Scientist: The target is a chemotaxis protein from Spirochaetota, possibly a single domain of it: MQIKADFINPFLEAATIVFRDVLQQDLIRGKIGIKDSPAPSHEIAIVIGVVGSFSGEVVYSMNYDAAYKISRKLVPGLSDDDVKNEYKDILGEIANMTTGNAMNIFTSAGQSVEITTPNIQETQNTSVRFNKKPTLSINLYSKFGRIEVNVAIA

The starting minibinder is: PTKEELRALLEIDKAENENTLRGIRAKLKELYADGKADKDTIKMYETAFEDYEAERARLERELAALN

A model of the two together, with the target as the first chain:
């Protein structure tokens, strides 16, 4: 099995940039690991497909607390009820920015790739299916909470 | 990979993990002693510590399984 950090590093760089520039927060990067699927570890999953020179998916996963804190940072003044209704759209925007920035890095290296619209899911309320597929995985730690990034692209 | 190659890779991962844990533990000790440390910063390092400790346990189990 040939999985190279080259597929996950653009996402890590992109996430660092987005957190610093958009959320005004630094990140602690965990260790890159290998999983046998991109299945999310936490309550919320944001799934974005990648198509082109290589294909697959990236999955961002976090608990509700982290999702709400990120959402409140981007849209200050959200009530507890409003954040529960709005967080998916807000997280979709952050995931789009992160994945888009990562795709720009791939494009600068001569790759032709596009991304799909984010699919935001609550893992306890859905029968989300993730095929077995070699996956690079890393946790990112912020004051908002832990964010898992799973990259299953080949 | 051979059993010996896998053991060597796991030992490298274990050493890196242990070095990272020492750094996180030192930072947490500093934050706990600071009466004004930001609560969310403490939580961030505590979460990272828990994850690296779980990884340490996994690595030890895999190394033991190779014996």

Colleague: Every structure and every effect on binding here is a computational prediction, with nothing measured.

Scientist: What does Y52K do to the binder?

Colleague: It underperforms the starting design by a wide margin in silico. Y52, on helix 2, rests against the target's G30 and hydrogen-bonds to the backbone of K31. With lysine, the binder has no reliable predicted placement. Glycine leaves room for a flat ring, which lysine probably replaces poorly while bringing positive charge near K31.

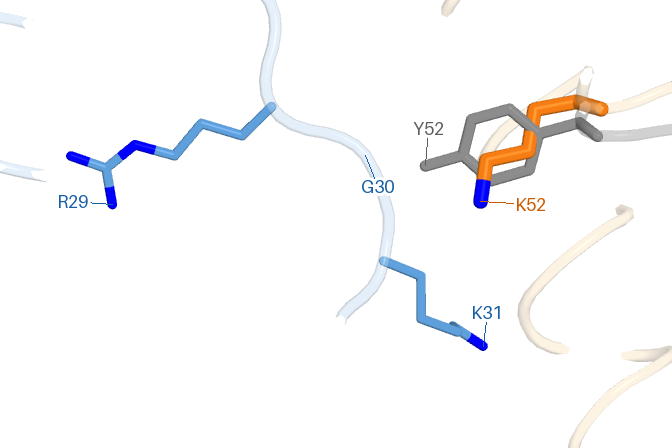
Y52K beside target R29, G30 and K31, with the old side chain gray, the new one orange and target residues blue. The close-ups each come from a single predicted structure, whose polar contacts are dashed; a bond that most other predictions lack is treated as absent in the text.

Scientist: What about D38N, in the binder's loop?

Colleague: That mutant underperforms in silico. D38 forms a salt bridge with the target's K143, and with neutral asparagine the binding arrangement becomes uncertain. The charge pair may help hold this version of the interface together.

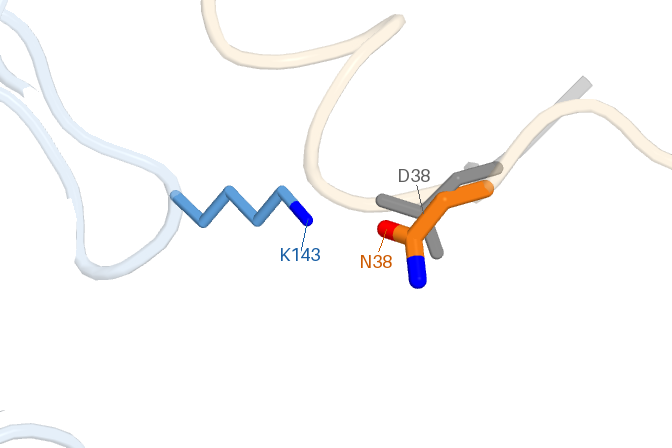
D38N beside target K143.

Scientist: How does E16S fare?

Colleague: It comes out level with the baseline in silico. E16, on helix 1, makes a salt bridge to the target's K31, while the short serine keeps no lasting contact. The binder's D13 also pairs with K31, which may make the loss affordable.

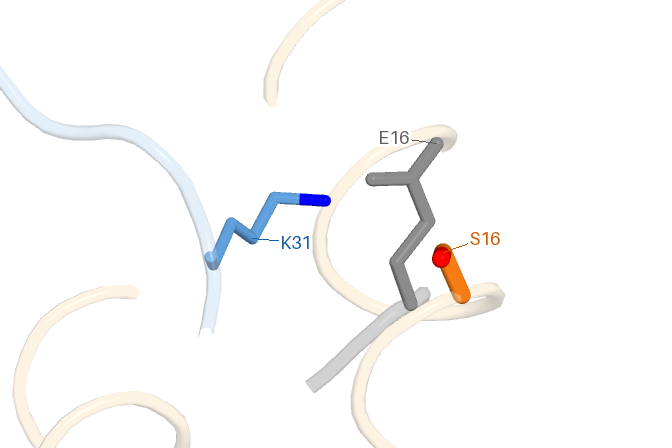
E16S beside target K31.

Scientist: And T20R, on the same helix?

Colleague: This one outperforms the baseline in silico. Threonine has no consistent contact with the target, whereas the longer arginine reaches the backbone of the target's R29 and makes a hydrogen bond. That added link plausibly explains the gain. T20R is carried forward into the baseline.

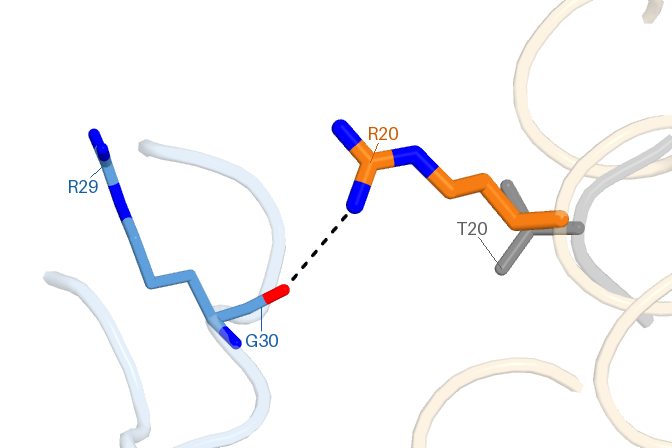
T20R beside target R29 and G30.

Scientist: Does E55Q change anything?

Colleague: In silico, it roughly matches the baseline. E55, on helix 2, only grazes the target's K31, and glutamine makes no persistent contact. The binder's Y52 picks up a hydrogen bond to the target's R29 backbone, without an evident net benefit.

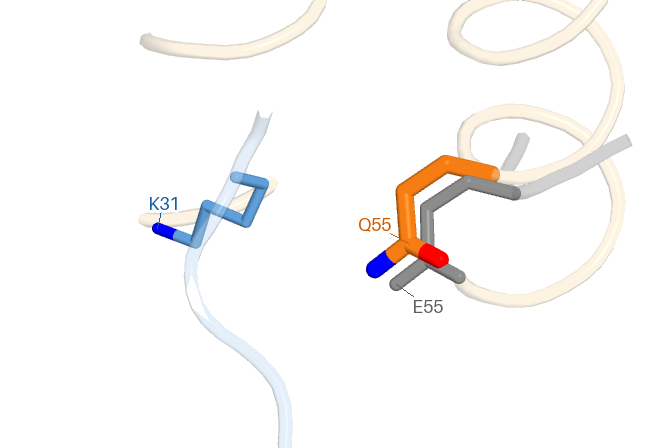
E55Q beside target K31.

Scientist: What happens with M44Y?

Colleague: It underperforms severely in silico. M44, on helix 2, nestles against the target's I28, Y141 and S142, and the tyrosine mutant cannot be placed with confidence. Methionine is slender and flexible, so a rigid ring may be too bulky for that space.

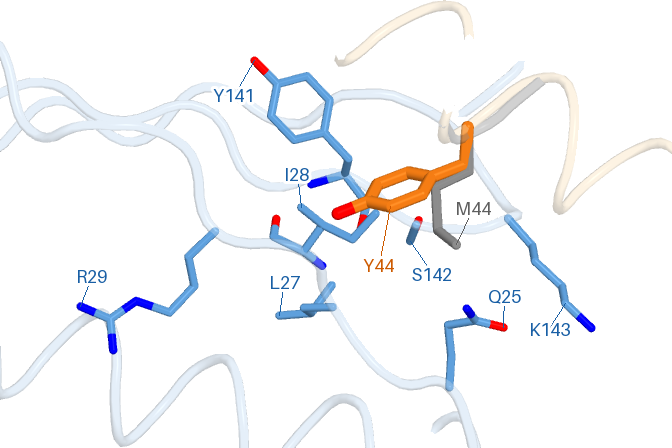
M44Y laid onto the earlier design's pose, with target residues including I28, Y141 and S142.

Scientist: How about D13E?

Colleague: The result is a tie in silico. D13, on helix 1, has a salt bridge to the target's K31. Glutamate, one carbon longer, lies against that lysine without keeping the bridge. As with E16S, the other acid remains, perhaps enough to compensate. The baseline keeps D13.

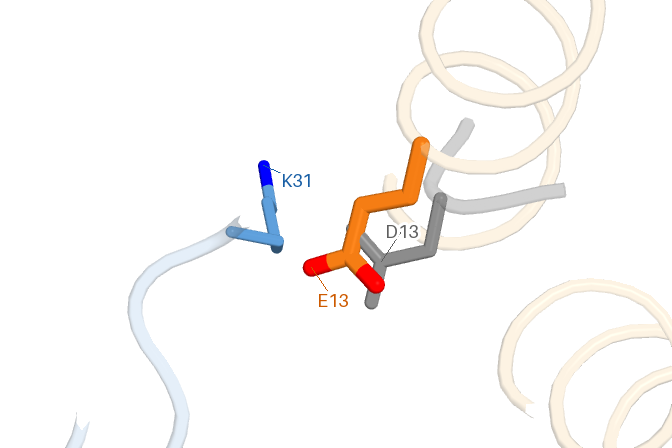
D13E beside target K31.

Scientist: What does A48M give?

Colleague: It outperforms the baseline by a large margin in silico. Alanine, on helix 2, touches only the target's Y141, while methionine extends to I28 as well. Meanwhile, the binder's Y45 loses its contact with I28, and Y52 loses its hydrogen bond to the K31 backbone. Fuller coverage of the hydrophobic I28 and Y141 surface seems to outweigh those losses. The baseline becomes T20R+A48M.

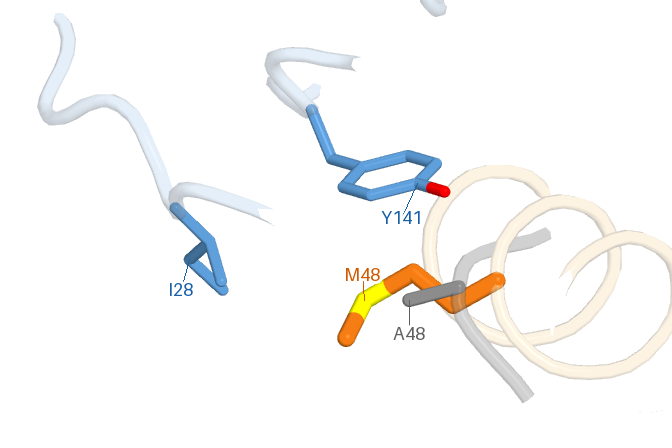
A48M beside target I28 and Y141.

Scientist: And T41D?

Colleague: There is no real change in silico. T41, on helix 2, brushes the target's K143, and aspartate sits against it and forms a salt bridge. The binder's D38 and D40 already engage that lysine, so another acid may have little to add.

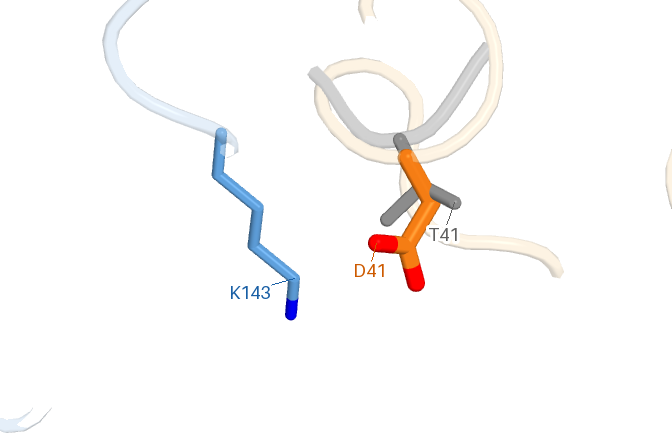
T41D beside target K143.

Scientist: What comes of A54I?

Colleague: It performs on a par with the baseline in silico. Neither alanine nor isoleucine at this helix 2 position makes a stable contact with the target, so the extra hydrophobic bulk apparently has nothing to cover.

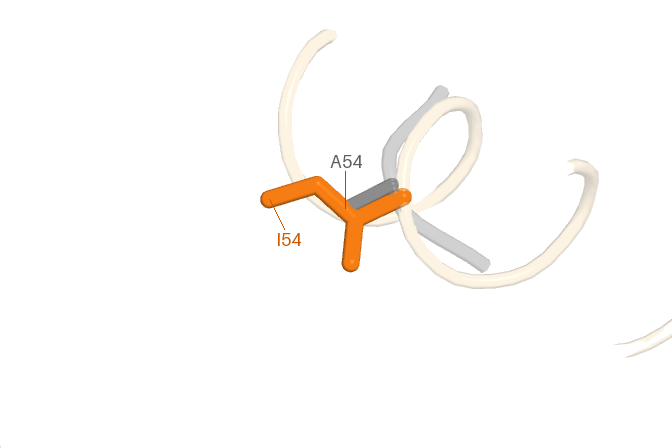
A54I, with no target residue close enough to be drawn.

Scientist: How does D51N do?

Colleague: The mutant badly underperforms in silico. D51, on helix 2, hydrogen-bonds to the target's N139 and Y141, lies against Y141 and R146, and forms a salt bridge with R146. Asparagine leaves the predicted placement unresolved. It is nearly the same shape, so the likely problem is the lost charge, along with an acceptor oxygen becoming a hydrogen-bond donor group.

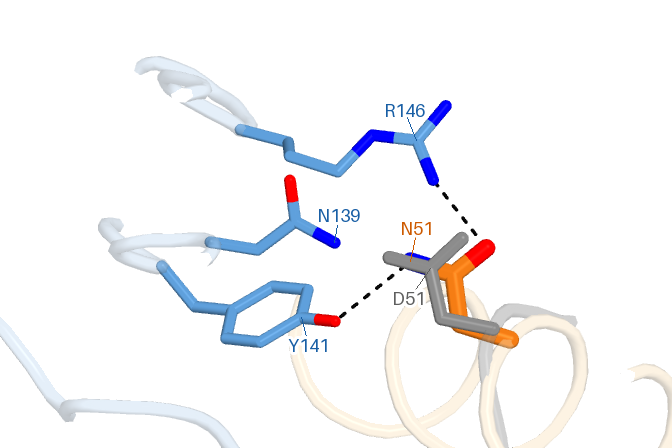
D51N beside target N139, Y141 and R146.

Scientist: And serine there, D51S?

Colleague: It also underperforms heavily in silico. Serine still touches the target's Y141 and hydrogen-bonds to Y141 and R146, but the N139 bond and the salt bridge are gone. Together with D51N, this suggests that polarity alone is insufficient and the site needs the carboxylate.

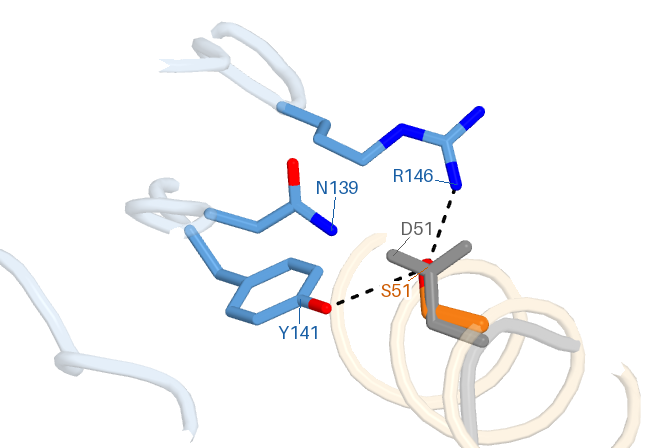
D51S beside target N139, Y141 and R146.

Scientist: What about M44I?

Colleague: In silico, it underperforms by a long way. Methionine's fit against the target's I28, Y141 and S142 gives way to a complex with no dependable arrangement. Isoleucine is hydrophobic and similar in volume, but shorter and branched near the backbone. Shape therefore seems to matter here, beyond bulk alone.

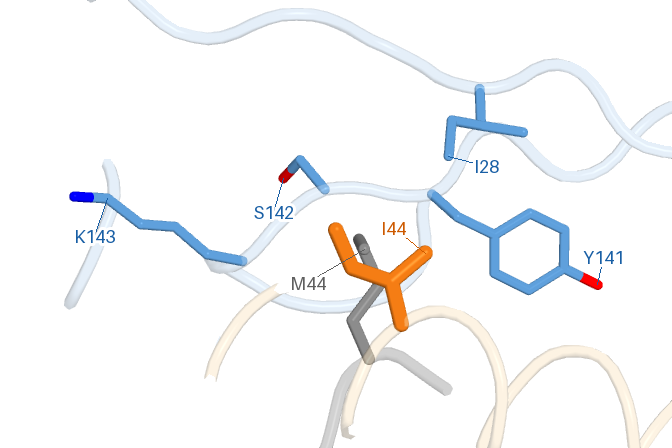
M44I beside target I28, Y141, S142 and K143.

Scientist: What is the effect of R20M?

Colleague: It holds even with the baseline in silico. In this background, which includes A48M, R20 only skims the target's R29 and G30, and methionine has no sustained contact. Arginine's earlier benefit may thus depend on the surrounding interface. R20 stays in the baseline.

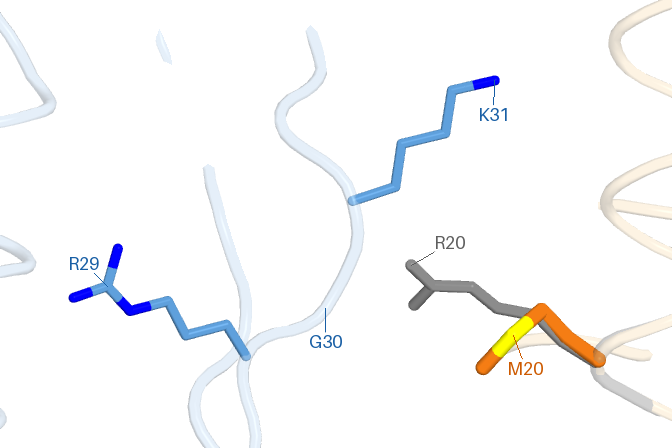
R20M beside target R29, G30 and K31.

Scientist: How does M44W compare?

Colleague: It underperforms sharply in silico. With tryptophan replacing the methionine against the target's I28, Y141 and S142, no convincing binding arrangement emerges. A large, rigid side chain probably cannot follow the contour that a flexible, unbranched one does.

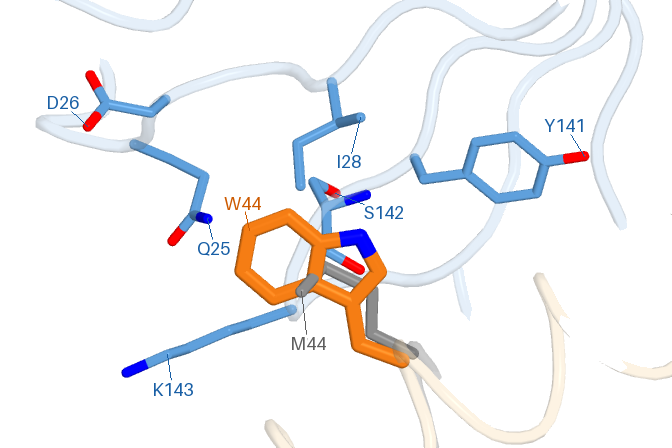
M44W beside target residues including I28, Y141 and S142.

Scientist: What does D38N do on the present baseline?

Colleague: This time it is about even in silico. The salt bridge to the target's K143 shrinks to a glancing contact. The same mutation hurt the starting design, so the interface with T20R+A48M may depend less on that charge pair, though neither mutation can be singled out as the reason. D38 is retained.

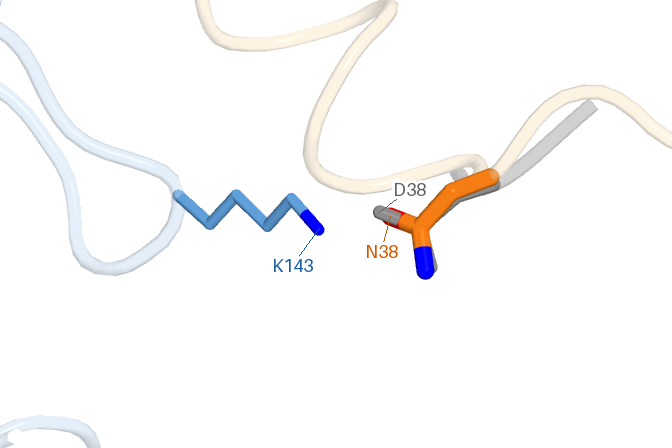
D38N beside target K143.

Scientist: And M44Y, now that A48M is present?

Colleague: Again it greatly underperforms in silico. Methionine's contacts with the target's I28, Y141 and S142 are exchanged for an uncertain placement. The improved packing next door does not rescue tyrosine, consistent with a strict shape requirement at position 44.

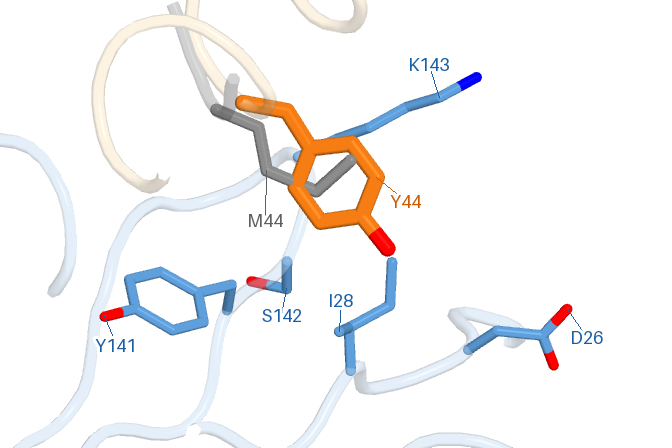
M44Y beside target residues including I28, Y141 and S142.

Scientist: Where does T47K land?

Colleague: Far behind, as it strongly underperforms in silico. T47, on helix 2, sits against the target's Y141 and R146. Lysine keeps those contacts but puts its positive charge close to that of R146, the partner of the binder's D51. Repulsion is the likely cost, and the return of Y52's hydrogen bond to the K31 backbone does not offset it.

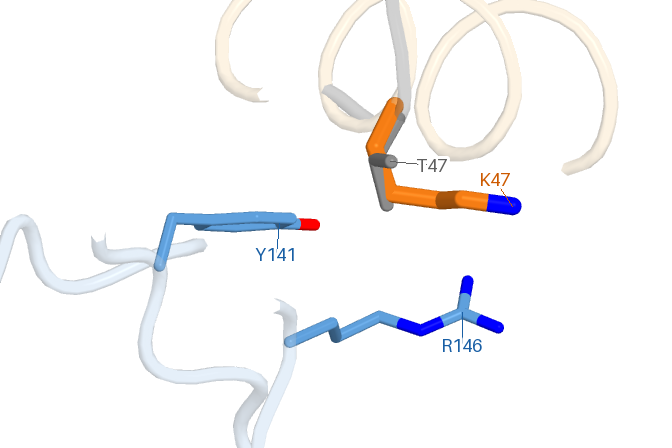
T47K beside target Y141 and R146.

Scientist: What about Y52F?

Colleague: It outperforms the baseline in silico and is kept. In this baseline, Y52 lacks its original hydrogen bond and only lightly touches the target's R29, G30, K31 and Y141. Phenylalanine settles against G30. Removing a hydroxyl that has no steady partner may let the ring sit better, and together with Y52K this points to the ring as the useful part.

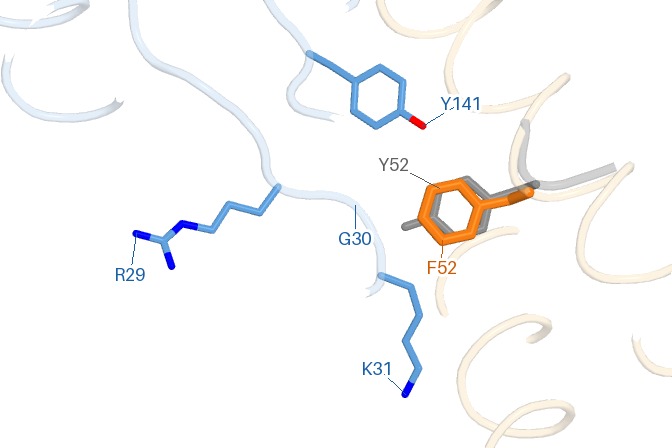
Y52F beside target R29, G30, K31 and Y141.

Scientist: Which design is best overall?

Colleague: T20R+A48M+Y52F, which far outperforms the starting design in silico and has a confidently predicted interface. Its sequence is: PTKEELRALLEIDKAENENRLRGIRAKLKELYADGKADKDTIKMYETMFEDFEAERARLERELAALN

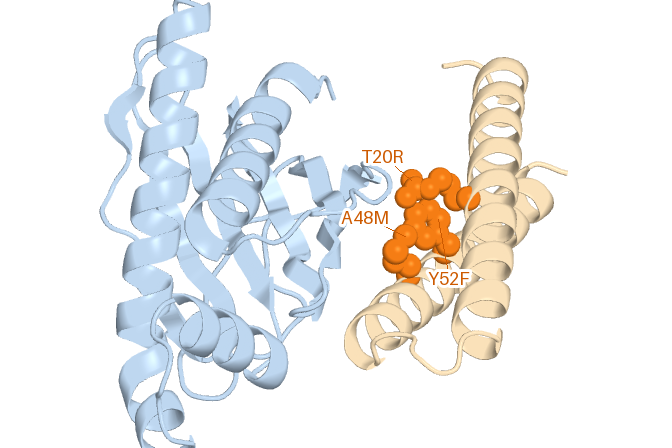
The whole final complex, with the target pale blue, the binder pale orange and side chains that differ from the start as orange spheres.

Scientist: So what does this target want from a binder?

Colleague: The predictions favor an interface carried by helix 2. Flexible, unbranched methionines at binder positions 44 and 48 cover the target's I28 and Y141. An aspartate at 51 pairs with R146 and hydrogen-bonds to N139 and Y141. Phenylalanine at 52 lays a nonpolar ring against G30, and the small, neutral threonine at 47 fits beside R146.

Around that core, the binder's acids meet the target's lysines: D13 and E16 with K31, D38 with K143, and D40, which remains untested, with K69. Losing the bridge from D13 or E16 alone is tolerated, as is losing D38's in the improved background. Arginine at 20 reaches the R29 backbone, though its benefit seems to depend on context.

The predictions argue against aromatic or branched side chains at 44, neutral replacements at 51, and lysine at 47 or 52. They show little to gain from another acid near K143 or from hydrophobic bulk that never reaches the target.